# Recognizing chloramphenicol phosphotransferase with a minibinder

A phenylalanine marked this site on chloramphenicol phosphotransferase from Alphaproteobacteria. It lay on a β-strand, close to a second phenylalanine, among acidic and basic side chains. The starting design, an 81-residue helical minibinder, reached it with an extended N-terminal tail.

Target sequence: MLAPATVATGFWADMARAARIVLLNGPGSVGKSSVAAALQAIAPRPLLHLSMDRFCEMLPDRFQDHADTFLFDTRQVGGQTETGVVTGAKGRALLAAMRRSVAALADAGFDLVVDDVWLDGEPADYAGLLRGHRVWRVGLTAPLAVLEERERDRDDRALGLARAQLPLVHRDVAYDLTIDTAGVTAEDVARRIAALAGLLAP

Starting binder: MKRPPSRDSSSDAREILRAIRDLAFNGASEEDVERVREKIREADLSENERENLEYLADKLASSLDNEEAKRELQKGFAQIP

The predicted pose of the binder on its target:
């Protein structure tokens, strides 16, 4: 019996390899996208950055603040801004589809860093969807004051999101690694995650 | 998630939103839904606020005899303090 030619060797090796998937969870403004970019800068294989915010941006403008998708509700509580999000059925369906897309990309042979926000524990979909791949759950956190300072320094984000999210985002979540991002660089955080997930190996 | 900075919901919009949430969890009647719709008609709301609250009132109405619709509406409010 003859072994397949060069094409078959490369193809089967890639299809047999489990993908390396880093799930980043944390509140808005904690630094998830900066850490993802830093991970991509040091990984020797293509590392895809898939983010909840990029999926939400696919919605047309009239559905960016809408009860069927994501409706923002900002209020003042004791002089502090707090922004909750009402999620509509289409918004939840979009995020479920994003999570299925993680699996599709991993099955296609790509390593991933996934930038997500979990407000009711880890999404139950991931356990079944990512079976057969190597998955690390990384929690990013920071003191609320730090998160709120970062929010104020940005012009592309509603104020008060972190205040609403921080009490919920880490509740009942099991992590492989938790990192406080205050006072450290995205590059330092990325090196720790890459070591954990083996992302520096070709 | 992105949202234009510096914009707060009106006081009336927040009150009506909270009323819909409470009814979704505590149980609503057809009379409750009509009362919510009347509040929406009478309140000083932006066009966007009115449209979104009317949408949610319609979802509340759908939840009256449909447990799945009720659970979906409740899920939508999980992040509202």
């Amino acid at each position: 019996m003859l072994a397949p030619a060069t094409v078959a060797t490369g193809f089967w090796a890639d299809m047999a390899r489990a993908a390396r998937i880093v799930l980043l969870n944390g509140p808005g403004s904690v630094g998830k996208s900066s850490v993802a970019a830093a991970l991509q800068a040091i990984a020797p294989r293509p590392l895809l950055h898939l983010s909840m915010d990029r999926f939400c941006e696919m919605l047309p403008d009239r559905f960016q603040d809408h009860a069927d998708t994501f409706l923002f509700d900002t209020r003042q509580v004791g002089g502090q801004t707090e922004t909750g999000v009402v999620t509509g059925a289409k918004g939840r369906a979009l995020l479920a589809a994003m999570r299925r897309s993680v699996a599709a990309l991993a099955d296609a042979g790509f390593d991933l860093v996934v930038d997500d926000v979990w407000l009711d524990g880890e999404p139950a979909d991931y356990a079944g969807l990512l079976r057969g791949h190597r998955v690390w759950r990384v929690g990013l956190t920071a003191p609320l004051a730090v998160l709120e300072e970062r929010e104020r320094d940005r012009d592309d984000r509603a104020l008060g999101l972190a205040r609403a999210q921080l009490p919920l985002v880490h509740r009942d979540v099991a992590y492989d690694l938790t990192i406080d991002t205050a006072g450290v660089t995205a590059e330092d955080v990325a090196r720790r995650i890459a070591a954990l997930a083996g992302l520096l190996a070709p | 998630m992105k949202r234009p900075p510096s914009r707060d919901s009106s006081s009336d919009a927040r009150e009506i939103l909270r009323a819909i949430r409470d009814l979704a969890f505590n149980g609503a009647s057809e009379e409750d839904v009509e009362r919510v719709r009347e509040k929406i008609r009478e309140a000083d709301l932006s066009e966007n606020e009115r449209e979104n609250l009317e949408y949610l009132a319609d979802k509340l109405a759908s939840s009256l005899d449909n447990e799945e619709a009720k659970r979906e509406l409740q899920k939508g409010f999980a992040q509202i303090p």

The tail met the target's F70 and F72, while binder helix 1 lay against target D73 and R75. Helix 3 faced the target loop from D65 to D68, and helix 4 and the C-terminus approached target G84 to T87 and R92.

All structures and outcomes here were computed, with each verdict resting on a predicted interface and none on an experiment. Every variant was built on, and compared with, the best design up to that point, called the working design. Changes always refer to binder residues.

## N52H/E72A

Binder N52, in helix 3, hydrogen-bonded to the backbone of target D65 and A67 and rested against H66, A67 and L71. Binder E72, in helix 4, formed a salt bridge with target R92. Predicted affinity decreased sharply, and the model could no longer place the binder reliably. Histidine may have fitted the loop poorly, and alanine could not pair with arginine, but the two effects were not separable.

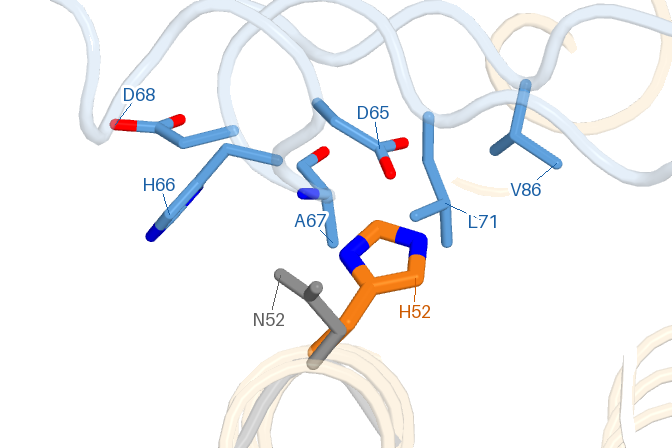
N52H, overlaid on the earlier pose near target D65, H66, A67 and L71, with the old side chain gray, the new one orange and target residues blue. Dashes in these pictures mark polar contacts in a single prediction; the description keeps to bonds found in a majority of the models.

## S9T

Binder S9, in the tail, only grazed target F72, D73 and T74. The change was predicted to boost binding and entered the working design. T9 hydrogen-bonded to target D73 and paired backbone to backbone with T74. Binder D8 gained a hydrogen bond to target Q76, although binder R18 lost its salt bridge to D73. Threonine keeps the hydroxyl, and its β-branch favors an extended chain, which probably helped the tail align with the target strand.

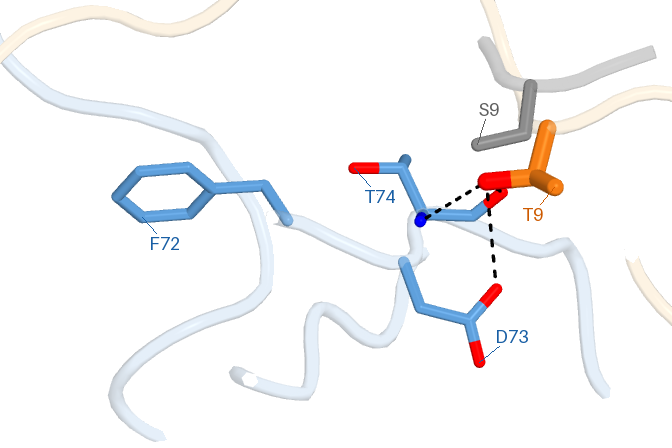
S9T beside target F72, D73 and T74.

## P4V/G76L

Binder P4 lay against target F72 and A158, and binder G76, in helix 4, shared a backbone hydrogen bond with target T87. The pair came out far behind in the prediction, with no dependable binding mode. Leucine may have obstructed the close approach that glycine allowed, though losing the proline could also have unsettled the tail.

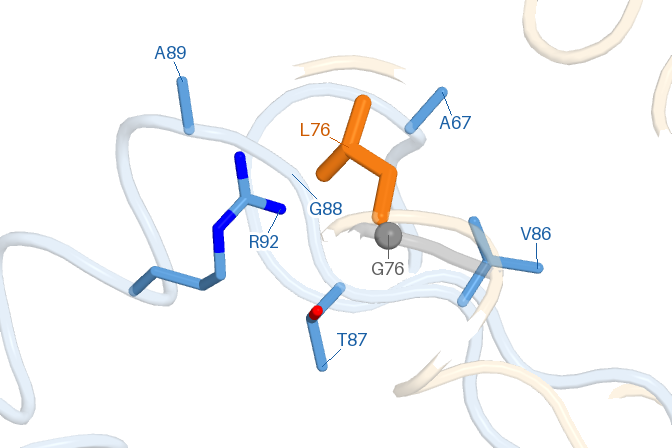
G76L, superimposed on the earlier pose near target A67, V86, T87 and R92.

## K2H/I80V

At opposite ends of the binder, K2 touched target E57, and I80 covered target G84 and V86. Predicted affinity was essentially unchanged, so the working design stayed as it was. H2 hydrogen-bonded to target Q64, while the shorter V80 only brushed target V85 and V86. A polar gain may have offset looser packing, or neither change mattered much.

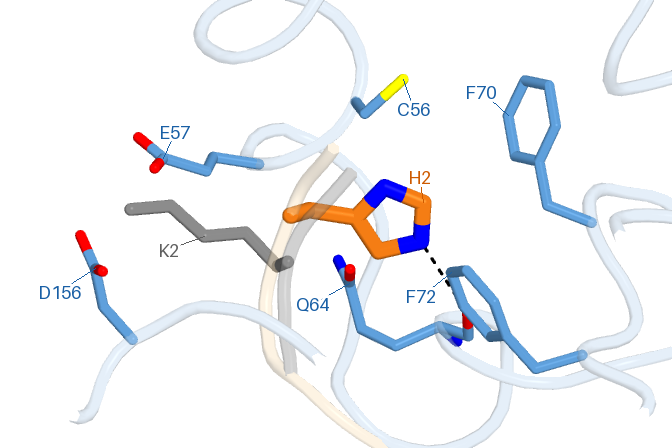
K2H near target E57, Q64, F70 and F72.

## Y55H/Q79R

Binder Y55, in helix 3, lay over target H66, A67 and D68 and hydrogen-bonded to D68. Binder Q79, near the C-terminus, touched target L119. The result was a large predicted loss, and no pose could be trusted. Histidine offered a smaller, more polar ring, and arginine brought length and charge next to a leucine. Either might have been responsible.

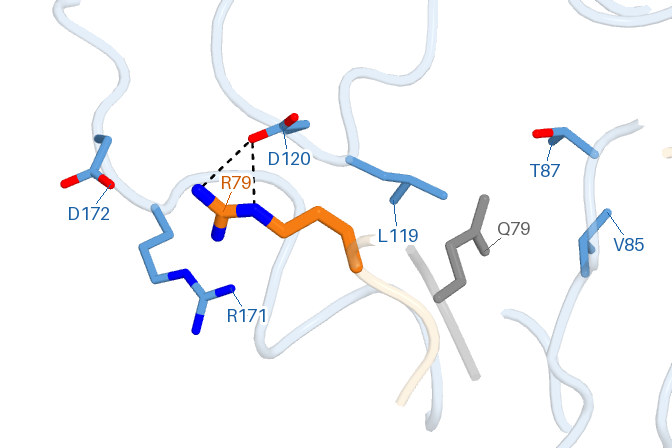
Q79R near target V85, T87, L119 and D120.

## S11P/Y55F

Binder S11, at the start of helix 1, had no persistent target contact, whereas Y55 held its ring against the target loop and its hydrogen bond to D68. Predicted affinity increased, and both changes were carried forward. F55 still covered target A67 and D68, P11 remained clear of the target, and binder R3 now reached target F72. The tyrosine hydroxyl thus appeared dispensable. Proline, often well suited to the beginning of a helix, may have steadied the binder, but neither change was tried alone.

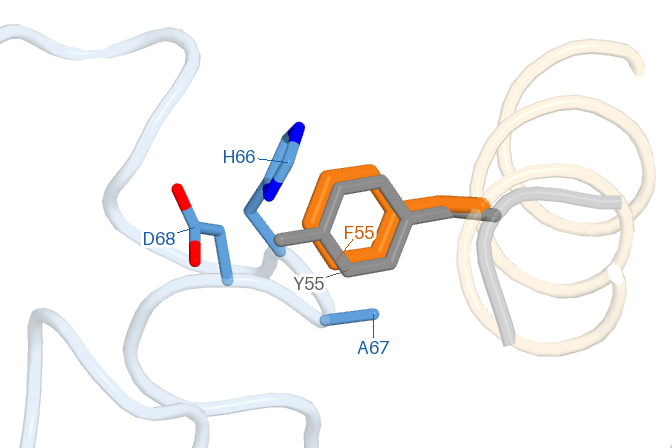
Y55F against target H66, A67 and D68.

## N52F/L56M

Binder N52 was hydrogen-bonded to the backbone of target D65 and A67, and L56, a helical turn away, touched target A67. This variant was predicted to impair binding severely, leaving its placement uncertain. Phenylalanine could not reproduce the amide's hydrogen bonds and needed more room, a plausible cause, although methionine may have contributed.

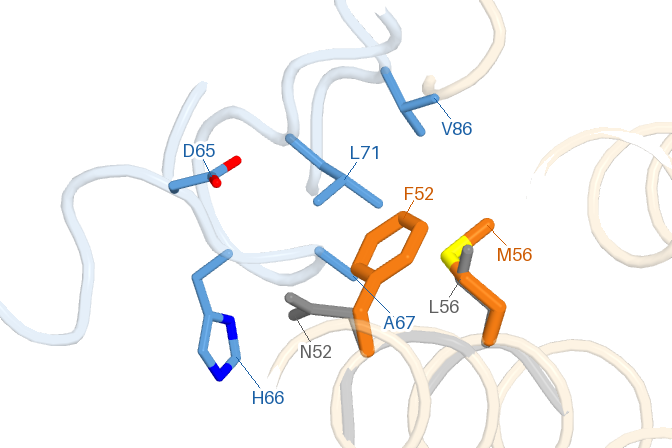
N52F/L56M, overlaid on the earlier pose near target D65, H66, A67, L71 and V86.

## S6G

Binder S6, in the tail, made only glancing contact with target T74 and A158. The prediction hardly moved, and serine was retained. G6 had no lasting contact with the target, suggesting that the serine side chain had contributed little.

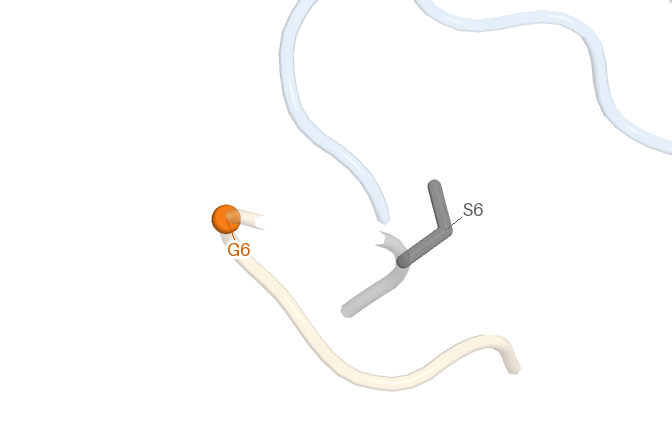
S6G, with the old binder laid onto the new pose and no target residue close enough to draw.

## F55K/E72D

Binder F55 rested on target A67 and D68, and binder E72 paired with target R92. The changes were predicted to diminish binding and were dropped. Yet K55 formed a salt bridge with target D68, and D72 kept the one with R92, while binder R3 left target F72 for D156. An exposed ion pair may have been a poor substitute for an aromatic ring, or the shorter acid may have been less well placed.

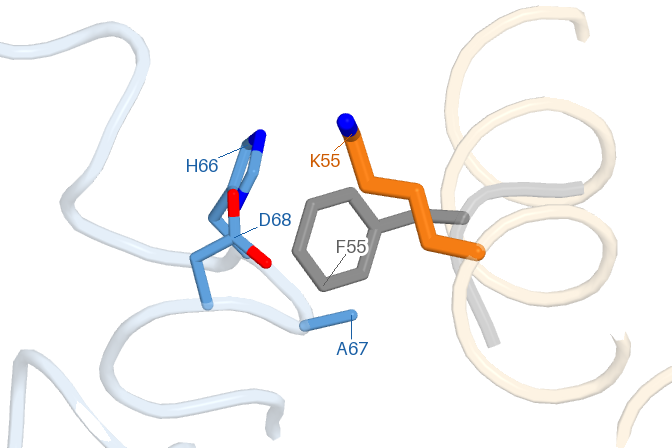
F55K beside target H66, A67 and D68.

## M1K/R3L/S6Y

All three changes fell in the binder's tail. M1 nestled against target F70 and F72, with a backbone hydrogen bond to D53; R3 touched target F72; and S6 skimmed target T74 and A158. Predicted affinity fell steeply. K1 moved to target E57, L3 to D53 and R157, and Y6 touched A158. Binder T9 lost its backbone pairing with target T74, and binder D8 released target Q76. Withdrawal from the aromatic patch and loosening along the strand probably both counted, though no single change could be blamed.

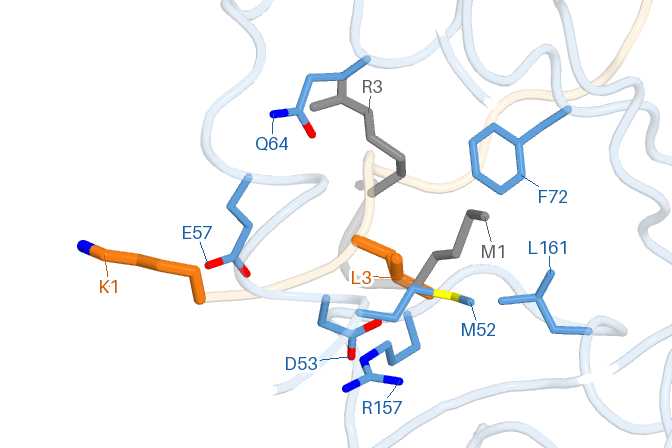
M1K and R3L near target D53, E57, F72 and R157.

## K2R/R3L/E72N

Binder K2 and E72 formed salt bridges with target E57 and R92, respectively, and binder R3 leaned on target F72. A heavy predicted loss followed, with no credible arrangement of the complex. Arginine preserved the charge at position 2, but the other changes each removed one. Weaker pairing with R92 or a displaced tail could have explained the result.

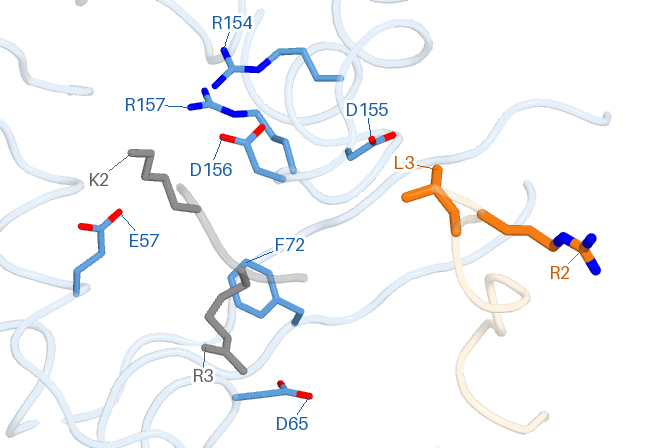
K2R and R3L, superimposed on the earlier pose near target E57, F72, D156 and R157.

## F77M

Binder F77, just past helix 4, sat against target V86. The variant came out level in the prediction and was not adopted. M77 made only light contact with V86, while binder I80 gained contact with target D73. The aromatic ring seemed replaceable here by another nonpolar side chain.

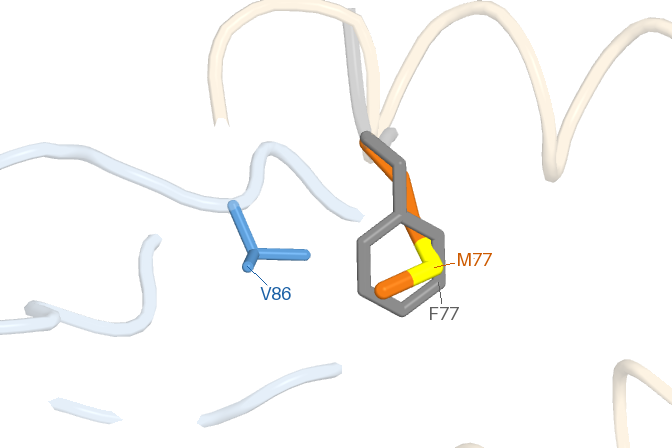
F77M next to target V86.

## D65N

The binder's own D65, in a loop, made no sustained contact with the target. Predicted binding stayed about the same, and the change was set aside. N65 also remained out of contact, consistent with a charge that mattered little to the interface.

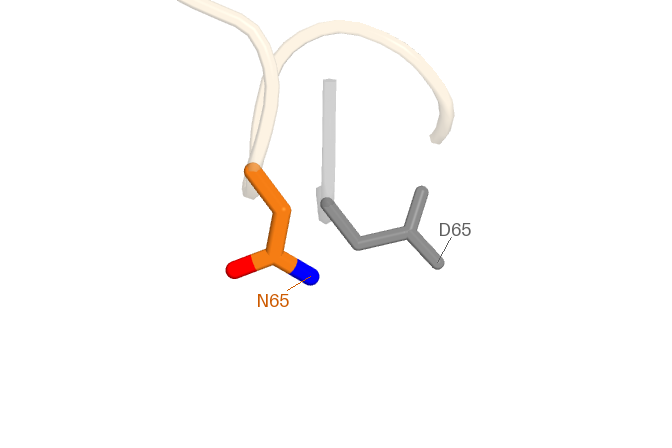
D65N, with no target residue near enough to be shown.

## A24L/K59E/D65N

Binder A24 in helix 1, K59 in helix 3 and D65 in the loop all lacked steady contact with the target. Together the changes were predicted to improve binding, and all three joined the working design. None of the new residues engaged the target. Elsewhere, binder Q79 gained a backbone hydrogen bond to target R75 and contact with G84, and I80 reached target D73, while binder N52 lost its bond to target D65.

Since D65N alone had been neutral, the gain presumably required A24L, K59E or both. They may have acted through the binder's fold or overall charge, but direct contacts offered no explanation.

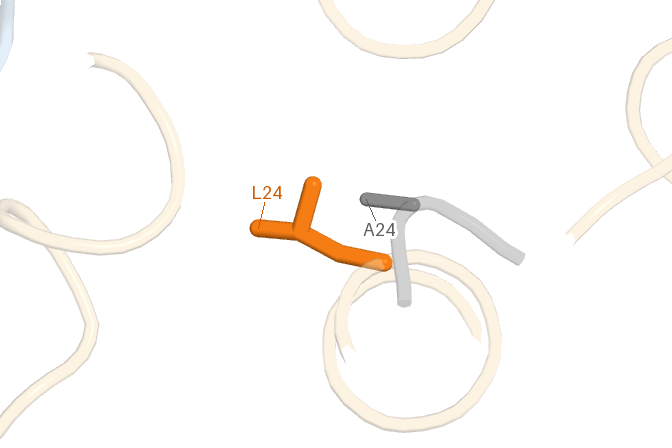
A24L, with no target residue within drawing range.

## Q79E

Binder Q79 now touched target G84, V85 and L119 and hydrogen-bonded through its backbone to target R75. The change produced a large decrease in predicted affinity. E79 kept L119 and bonded to target T87 but gave up the other contacts, and binder I80 and P81 lost target D73 and R75, respectively. Glutamate nearly matches glutamine in shape, so charge beside this partly nonpolar surface was the likely problem. That reading also fitted the earlier variant containing Q79R.

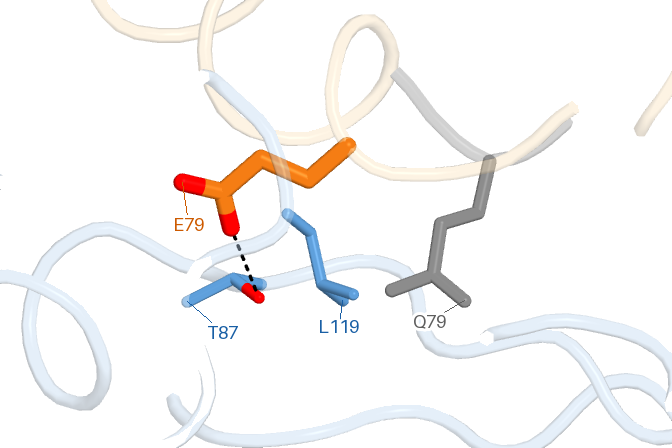
Q79E near target T87 and L119, with the old binder laid onto the new pose.

## N52K

Binder N52 still fitted against target H66, A67 and L71, hydrogen-bonding to the A67 backbone. Lysine fell far behind in the prediction, and the binder had no well-defined position. This change stood alone, so it established the sensitivity of the position. Together with the histidine and phenylalanine variants, it suggested that the loop needed a compact amide able to bond to its backbone.

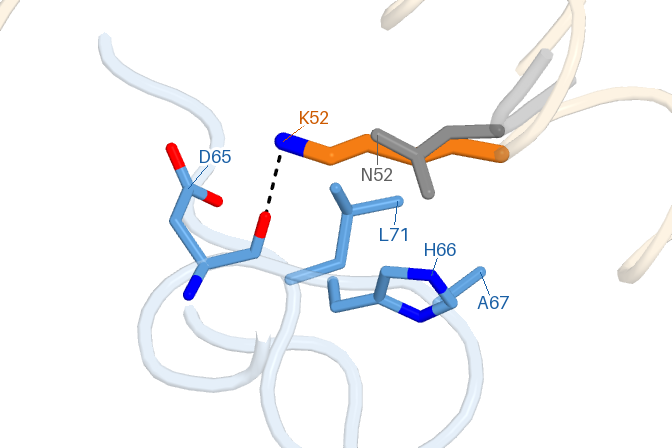
N52K among target D65, H66, A67 and L71.

## K2F/G76L

Binder K2 lay against target E57, and binder G76 was hydrogen-bonded, backbone to backbone, with target T87. The combination was predicted to diminish binding greatly. The binder shifted: F2 settled on target C56, F70 and F72, and L76 touched target A67 and V86 without the T87 bond. Binder T9 lost its bonds to target D73 and T74. Both variants containing G76L had thus fared badly in the prediction, hinting that glycine's smallness mattered, although neither isolated it.

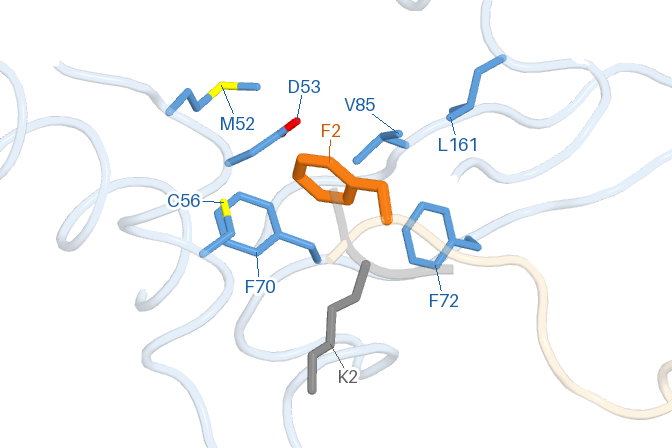
K2F near target C56, F70 and F72.

## K2L

This variant changed only binder K2, the neighbor of target E57. Predicted affinity decreased, though less than with K2F/G76L, and lysine stayed. L2 turned toward target C56, F70 and F72, while binder Q79 and P81 lost their contacts with target R75. Like phenylalanine, leucine may have competed with binder M1 for the aromatic patch, whereas lysine and histidine had found polar partners.

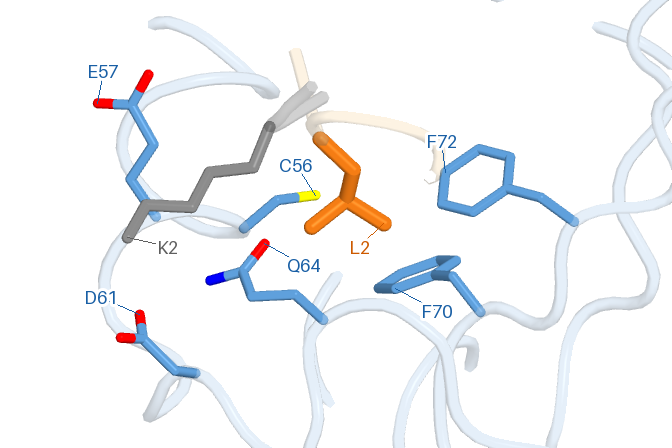
K2L near target C56, E57, F70 and F72.

## The final design

The best design overall carried S9T, S11P, A24L, Y55F, K59E and D65N. It came out far ahead of the start in the prediction, with a confidently modelled interface.

Final binder: MKRPPSRDTSPDAREILRAIRDLLFNGASEEDVERVREKIREADLSENERENLEFLADELASSLNNEEAKRELQKGFAQIP

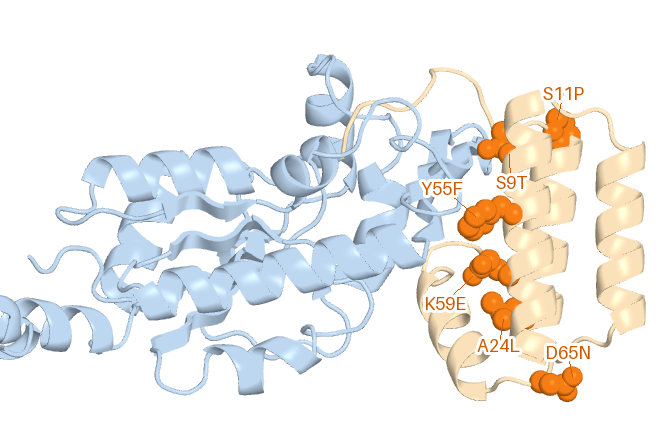
The final complex, with the target pale blue, the binder pale orange and side chains that differ from the start shown as orange spheres.

## What the target asked of a binder

In the binder's tail, the predictions favored a nonpolar M1 on target C56, F70 and F72, a polar residue at position 2, and T9 aligned with target D73 and T74. Binder R14 paired with target D73, and L17 covered D73 and V86, although neither was varied.

Against the target's H66 to D68 loop, they favored a compact asparagine at binder position 52 and an aromatic ring at 55, with no need for a hydroxyl. Toward the C-terminus, they favored a neutral Q79 beside target V85 and L119. Glycine at 76, against target T87, and glutamate at 72, opposite target R92, also seemed preferred, but that evidence came only from combined changes. Positions 6, 65 and 77 tolerated the substitutions tried singly.

The predictions argued against a larger side chain at 52, charge at 79, a hydrophobic residue at 2 and, less certainly, bulk at 76. A new salt bridge or nonpolar contact was no assurance of a predicted gain, especially when established backbone hydrogen bonds were lost along the way.